# Designing an antibody against a HicA family toxin

The target is a bacterial HicA family toxin from a type II toxin-antitoxin system. The site spans helices, strands and loops, mixing arginines with hydrophobic side chains.

Target sequence: MKLPRDLSGTEVARRLARHYGYRVTRTRGSHMTVTLTARGEDHQVTVPRHRDVRIGTLNAIIADVAAFLGLPKQAVCDTLFG

Starting antibody Fv: VH: EVQLVESGGGLVQPGGSLRLSCAASGFTFSNYIMSWVRQAPGKGLEWVSVIWFAGDTNYADSVKGRFTISRHNSKNTLYLQMNSLRAEDTAVYYCARGFGYFDVWGQGTTVTVSS VL: DIVMTQSPSFLSASVGDRVTITCRASQGIFINLAWYQQKPGKAPKLLIYAADELESGVPSRFSGSGSGTEFTLTISSLQPEDFATYYCQQAKDQSSLTFGQGTKLEIK

All structures and binding outcomes here are computer predictions, not measurements. H: and L: mark the antibody's heavy and light chains, each numbered sequentially; target residues have no prefix. Each round alters the running best, initially the starting design, and only improvements carry forward.

## Round 1

Q: Is a variant with H:Asn31 to Arg, L:Asn32 to Leu and L:Gln94 to Arg predicted to bind less well than the running best?

A: Yes, far less well. Originally, H:Asn31 grazes Ala75 and Thr79, L:Asn32 hydrogen-bonds to the Val24 backbone, and L:Gln94 to Arg23 and the Gly21 backbone. The variant cannot be placed reliably. Leucine's side chain cannot hydrogen-bond, and added arginines may repel this arginine-rich site.

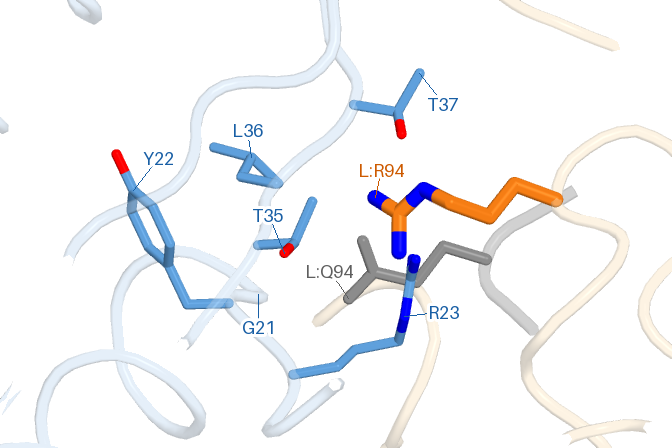
L:Gln94 to Arg near Gly21 and Arg23, with the old side chain gray, the new one orange and target residues blue. Here and below, any dashes link polar atoms that lie close in one sampled model; the description keeps to bonds found in a majority of the models.

## Round 2

Q: Would H:Phe53 to Met and L:Ile31 to Arg tighten or loosen the predicted grip?

A: Neither, likely. In CDR-H2, methionine keeps phenylalanine's contacts with Tyr20, Leu69 and Leu71, suggesting this hydrophobic patch needs no ring. In CDR-L1, arginine gives up isoleucine's contact with Val24, while framework residue L:Tyr49 gains one with Arg14.

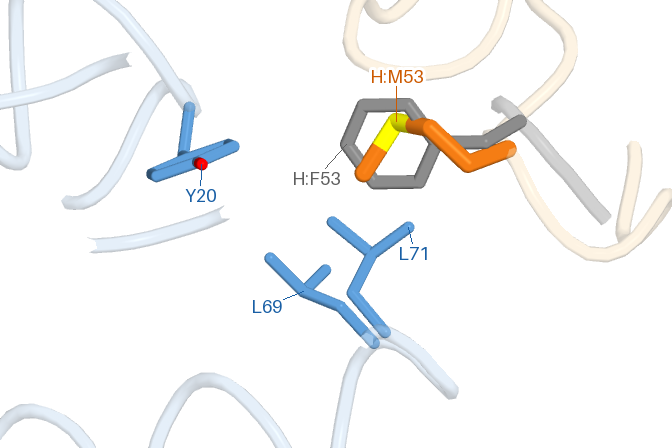
H:Phe53 to Met beside Tyr20, Leu69 and Leu71.

## Round 3

Q: In the model, do H:Tyr101 to Thr and L:Gln94 to Glu tighten or loosen the complex?

A: They loosen it. No dependable structure emerges. Threonine may be too short to replace the CDR-H3 ring lying against Ala17. Glutamate in CDR-L3 could in principle attract Arg23, but lacks the amide that can donate a hydrogen bond to the Gly21 backbone.

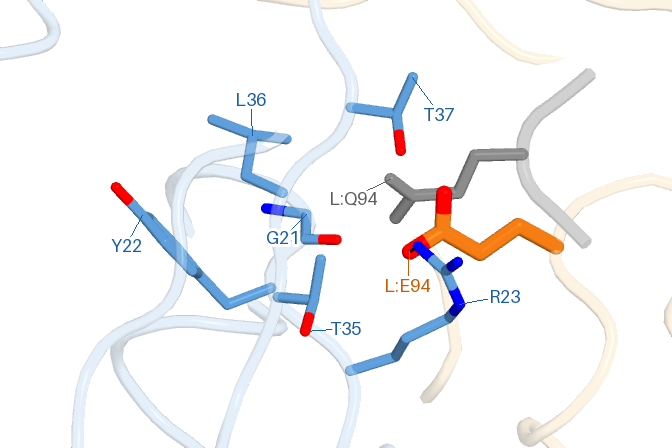
L:Gln94 to Glu near Gly21, Arg23 and Thr37.

## Round 4

Q: Do L:Phe30 to Tyr and L:Ile31 to Tyr improve predicted binding?

A: No; it is about the same. In CDR-L1, L:Tyr30 keeps Thr25, adds a hydrogen bond to its backbone, and reaches Val24 and Thr27. L:Tyr31 rests on Val24 as isoleucine does, and H:Trp52 picks up Leu36. The added contacts bring no evident benefit.

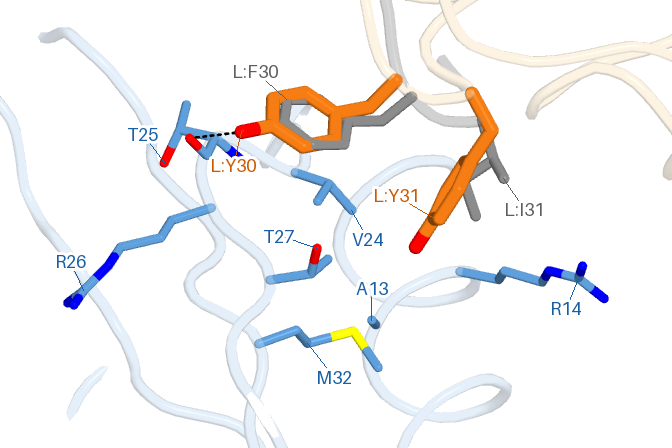
L:Phe30 to Tyr and L:Ile31 to Tyr beside Val24, Thr25 and Thr27.

## Round 5

Q: Is the H:Asn31 to Tyr variant expected to bind less well than the running best?

A: No, it is predicted to bind better, and it becomes the running best. The CDR-H1 asparagine only brushes Ala75 and Thr79, whereas tyrosine settles against Ala75, probably because its ring spans the gap to that helix. Elsewhere, H:Asp56 gains a hydrogen bond to the Arg39 backbone, and L:Asn32 closes against Val24.

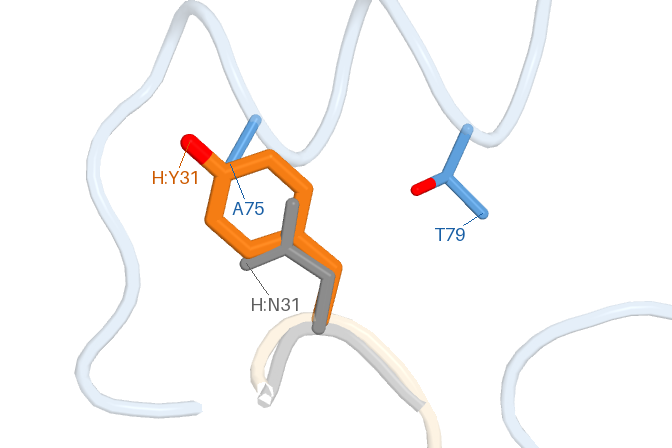
H:Asn31 to Tyr near Ala75 and Thr79.

## Round 6

Q: Would H:Phe53 to Trp, L:Glu55 to Lys and L:Gln94 to Glu tighten or loosen the modelled grip?

A: Loosen it greatly. With no trustworthy pose, the cause is uncertain. Lysine reverses the CDR-L2 charge that pairs with Arg18, tryptophan may crowd the patch around Leu69, and glutamate may disrupt glutamine's hydrogen bonding.

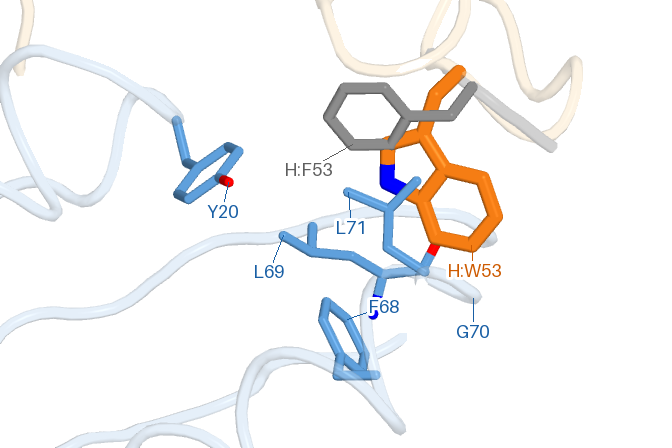
H:Phe53 to Trp near Tyr20, Leu69 and Leu71, with the variant overlaid on the earlier design's pose.

## Round 7

Q: In the model, does H:Phe53 to Leu tighten or loosen the complex?

A: Neither, appreciably. Leucine keeps Leu71 but releases Tyr20 and Leu69, so covering the whole patch seems unnecessary. Other shifts may balance out: L:Gln94 gains a hydrogen bond to the Thr37 backbone, H:Asp56 loses its bond to the Arg39 backbone, and H:Arg97 nears the like-charged Arg18.

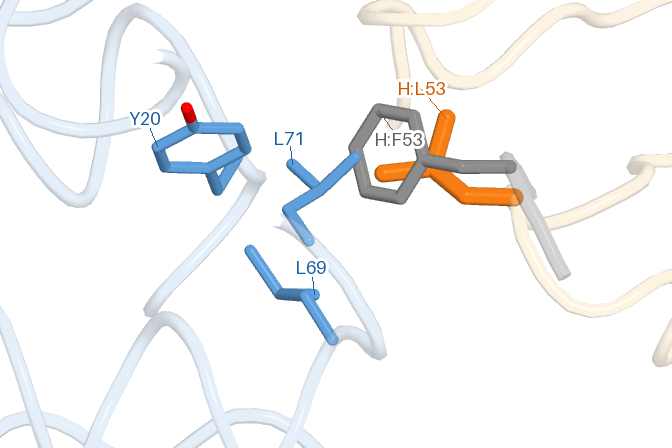
H:Phe53 to Leu beside Tyr20, Leu69 and Leu71.

## Round 8

Q: Do H:Tyr32 to Ala and H:Tyr101 to Ser represent an improvement in predicted binding?

A: No, a large regression. The tyrosines, in CDR-H1 and CDR-H3, lean on the helical residues Thr79 and Ala17 respectively. Neither small replacement holds a lasting contact. Lost packing is the likely cause, though each ring's share is unknown.

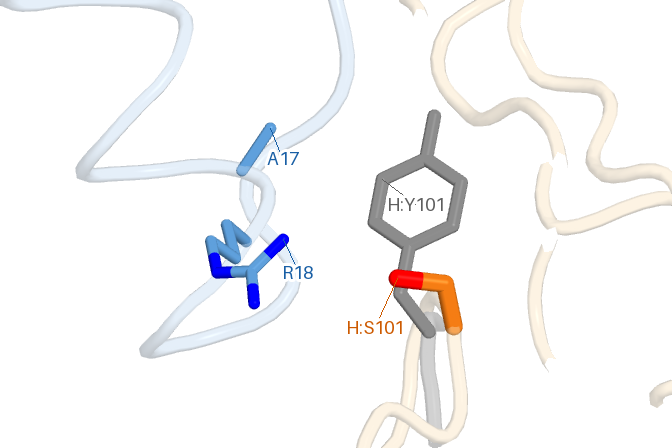
H:Tyr101 to Ser near Ala17 and Arg18.

## Round 9

Q: Is a variant with H:Ser30 to Ile, H:Asp103 to Asn and L:Ala91 to Pro predicted to bind less well?

A: Yes, less well. In CDR-H3, H:Asp103 forms a salt bridge with Arg18, which neutral asparagine only skims. That lost charge is a plausible cause, since the other changed positions remain marginal to Leu71 and Arg23, but proline could also strain CDR-L3.

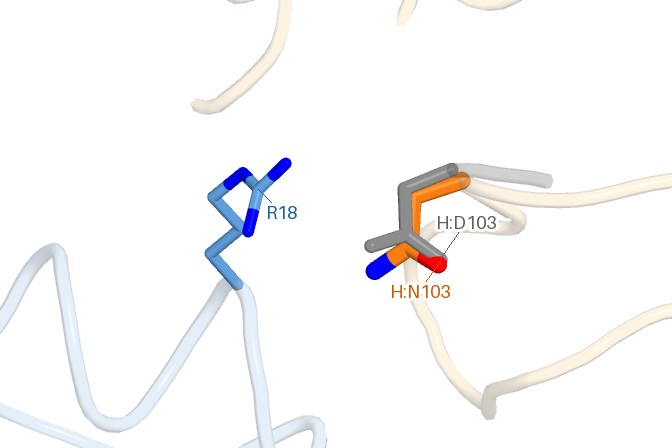
H:Asp103 to Asn beside Arg18.

## Round 10

Q: Would H:Tyr32 to His, H:Trp52 to Phe and L:Lys92 to Phe tighten or loosen the predicted grip?

A: Tighten it, and all three carry forward. In CDR-H2, the smaller ring meets Ala38 as well as Leu36. In CDR-L3, L:Phe92 keeps the backbone hydrogen bond to Arg23, adds packing against Thr25, and removes a positive charge near that arginine. These effects may outweigh the Thr79 contact that H:His32 gives up.

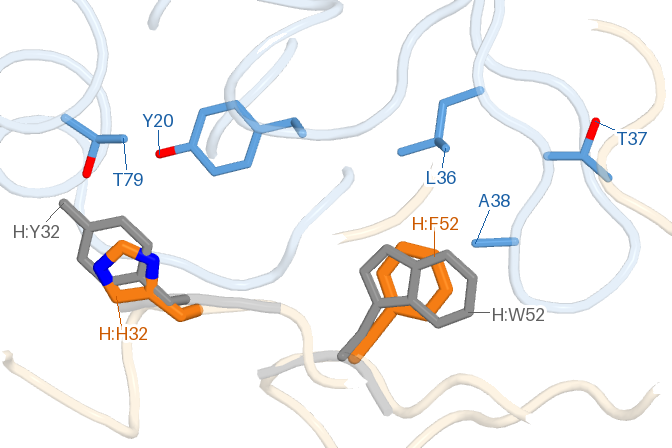
H:Trp52 to Phe and H:Tyr32 to His, with Leu36, Ala38 and Thr79.

## Round 11

Q: In the model, do L:Phe30 to Tyr, L:Glu55 to Arg and L:Phe92 to Glu tighten or loosen the complex?

A: They loosen it sharply. L:Glu92 trades Thr25 packing for a salt bridge with Arg23, and L:Tyr30 trades Thr25 and Arg26 for a hydrogen bond to Thr27. L:Arg55 puts a positive charge beside Arg18 in place of a salt bridge. That repulsion is a likely contributor, consistent with round 6.

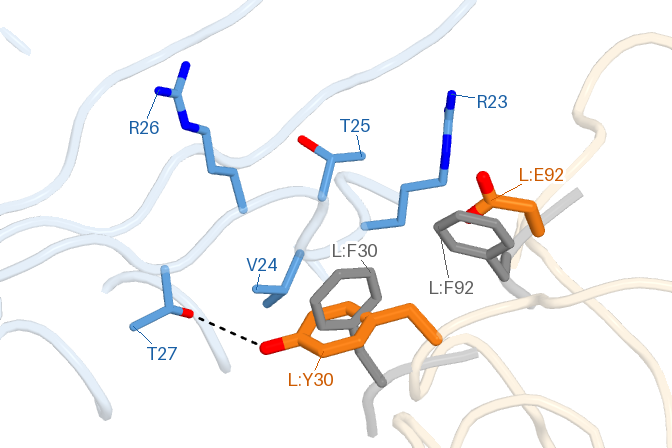
L:Phe30 to Tyr and L:Phe92 to Glu near Arg23, Thr25 and Thr27.

## Round 12

Q: Do L:Phe92 to Tyr and L:Gln94 to Trp improve computed binding?

A: No, this is a regression. Tryptophan keeps the Gly21 hydrogen bond and spreads across Gly21 to Arg23 and Thr35 to Thr37, but loses the hydrogen bond to Arg23. L:Tyr92 leans on Arg23 instead of Thr25. Broader coverage apparently fails to repay these specific losses.

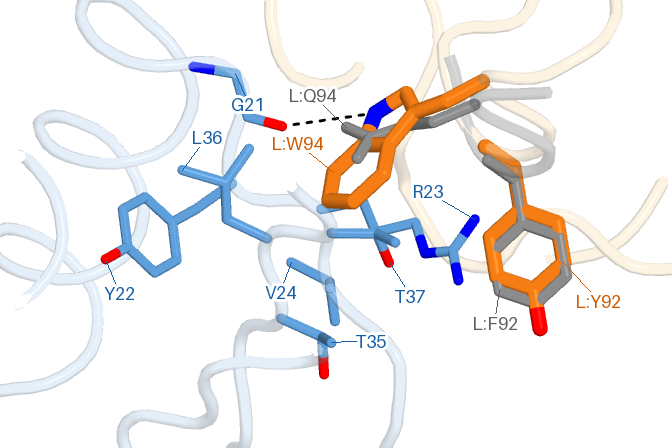
L:Gln94 to Trp and L:Phe92 to Tyr near Gly21, Arg23 and Thr37.

## Round 13

Q: Is a variant with H:Phe53 to Pro and H:Phe99 to Leu expected to bind less well?

A: No, it is predicted to bind far better, and both changes are kept. Proline retains only Leu71, as leucine does in round 7, while H:Leu99 in CDR-H3 is as peripheral as its predecessor. The contacts do not explain the gain. Proline might stiffen CDR-H2 in a useful shape, but neither change is tested alone.

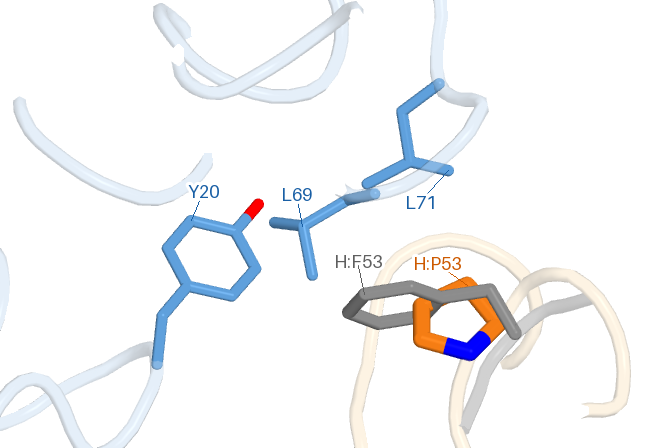
H:Phe53 to Pro beside Tyr20, Leu69 and Leu71.

## Round 14

Q: Would H:Tyr31 to Trp and L:Asn32 to Leu tighten or loosen the modelled grip?

A: Loosen it greatly. Tryptophan keeps Ala75 and reaches Asp78, but leucine loses both packing and hydrogen bonding with Val24. L:Phe30 also leaves Thr25 and Arg26, and H:Phe52 leaves Leu36. The asparagine may be what holds CDR-L1 against the target strand.

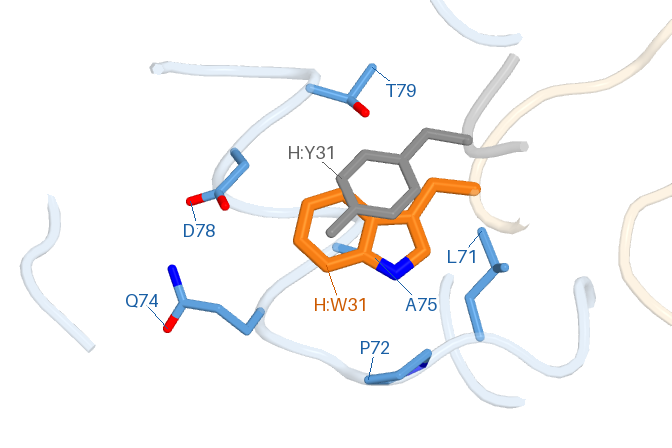
H:Tyr31 to Trp near Ala75 and Asp78.

## Round 15

Q: In the model, does H:Phe52 to Trp tighten or loosen the complex?

A: It loosens it. Phenylalanine now touches Leu36, Ala38 and Leu69, while tryptophan keeps only Leu36. This lone reversal isolates a preference for phenylalanine in the running best, probably because the smaller ring fits better among these side chains.

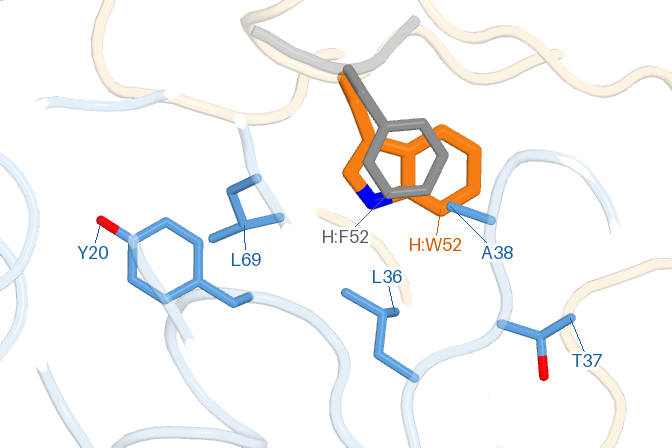
H:Phe52 to Trp beside Leu36, Ala38 and Leu69.

## Round 16

Q: Does L:Phe30 to Tyr represent an improvement in predicted binding?

A: No; it is roughly level. Either ring lies along Val24, Thr25 and Arg26, and tyrosine adds a hydrogen bond to the Thr25 backbone. As in round 4, no benefit follows, perhaps because the bond merely replaces one to water.

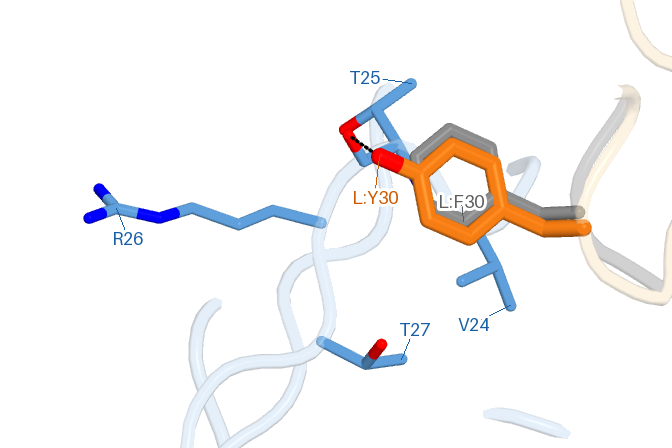
L:Phe30 to Tyr beside Val24, Thr25 and Arg26.

## Round 17

Q: Is a variant with H:Tyr31 to His, L:Phe30 to Ile and L:Tyr49 to Phe predicted to bind less well?

A: No, about as well. Histidine still meets Ala75, phenylalanine still meets Arg18, and isoleucine holds Val24 and Thr25 while releasing Arg26. These positions seem to supply mainly packing, with the tyrosine hydroxyls dispensable.

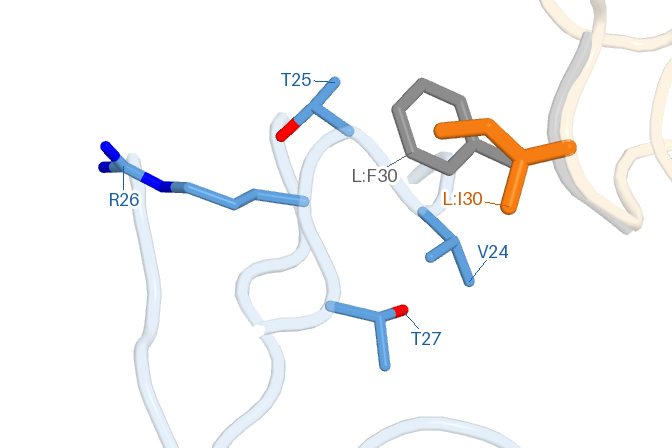
L:Phe30 to Ile beside Val24, Thr25 and Arg26.

## Round 18

Q: Would H:Asp103 to Glu and L:Asn32 to Tyr tighten or loosen the predicted grip?

A: Loosen it greatly. The Arg18 salt bridge and Val24 hydrogen bond survive, but the changed residues lose their packing against those partners. Although H:Tyr101 gains Arg18, L:Phe30 comes away from Val24, Thr25 and Arg26. The longer side chains may prop the surfaces apart.

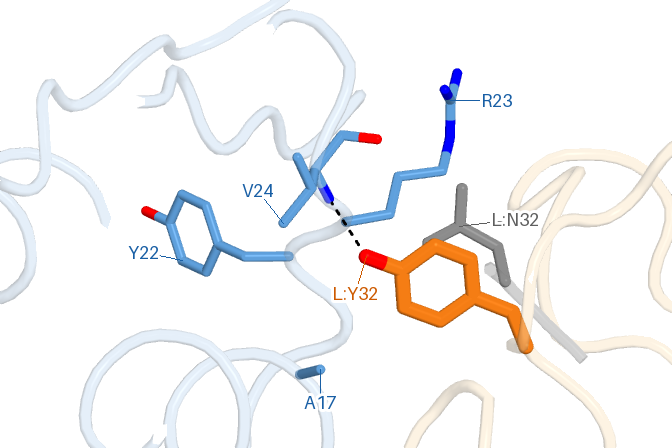
L:Asn32 to Tyr near Arg23 and Val24.

## The final design

The overall best comes from round 13 and is predicted to bind far better than the start, with a confidently modelled interface. It carries H:Asn31 to Tyr, H:Tyr32 to His, H:Trp52 to Phe, H:Phe53 to Pro, H:Phe99 to Leu and L:Lys92 to Phe.

Final sequence: VH: EVQLVESGGGLVQPGGSLRLSCAASGFTFSYHIMSWVRQAPGKGLEWVSVIFPAGDTNYADSVKGRFTISRHNSKNTLYLQMNSLRAEDTAVYYCARGLGYFDVWGQGTTVTVSS VL: DIVMTQSPSFLSASVGDRVTITCRASQGIFINLAWYQQKPGKAPKLLIYAADELESGVPSRFSGSGSGTEFTLTISSLQPEDFATYYCQQAFDQSSLTFGQGTKLEIK

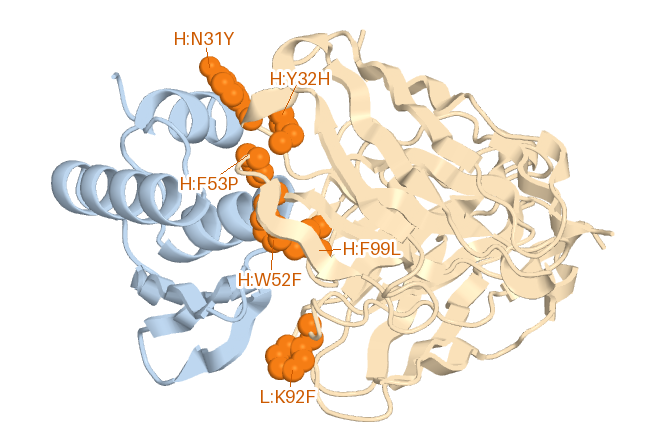
The final complex, with the target pale blue, the binder pale orange and side chains that differ from the start as orange spheres.

## What this target wants

The predictions favor acidic side chains facing several target arginines: H:Asp103 and L:Glu55 at Arg18, alongside the unvaried L:Glu53 at Arg14 and H:Asp56 at Arg39. Around Gly21, Arg23 and Val24, they favor the neutral, hydrogen-bonding amides L:Asn32 and L:Gln94.

For packing, they favor rings of moderate size. Single changes support H:Tyr31 against Ala75 and H:Phe52 among Leu36, Ala38 and Leu69. Combined changes support H:Tyr101 at Ala17, L:Phe92 at Thr25, and the non-aromatic pair H:Pro53 and H:Leu99. L:Phe30 tolerates tyrosine or isoleucine.

The predictions argue against restoring H:Trp52. Less directly, since these changes come in groups, they argue against neutralizing or reversing the charges facing Arg18, replacing L:Asn32 or L:Gln94, and shrinking H:Tyr101.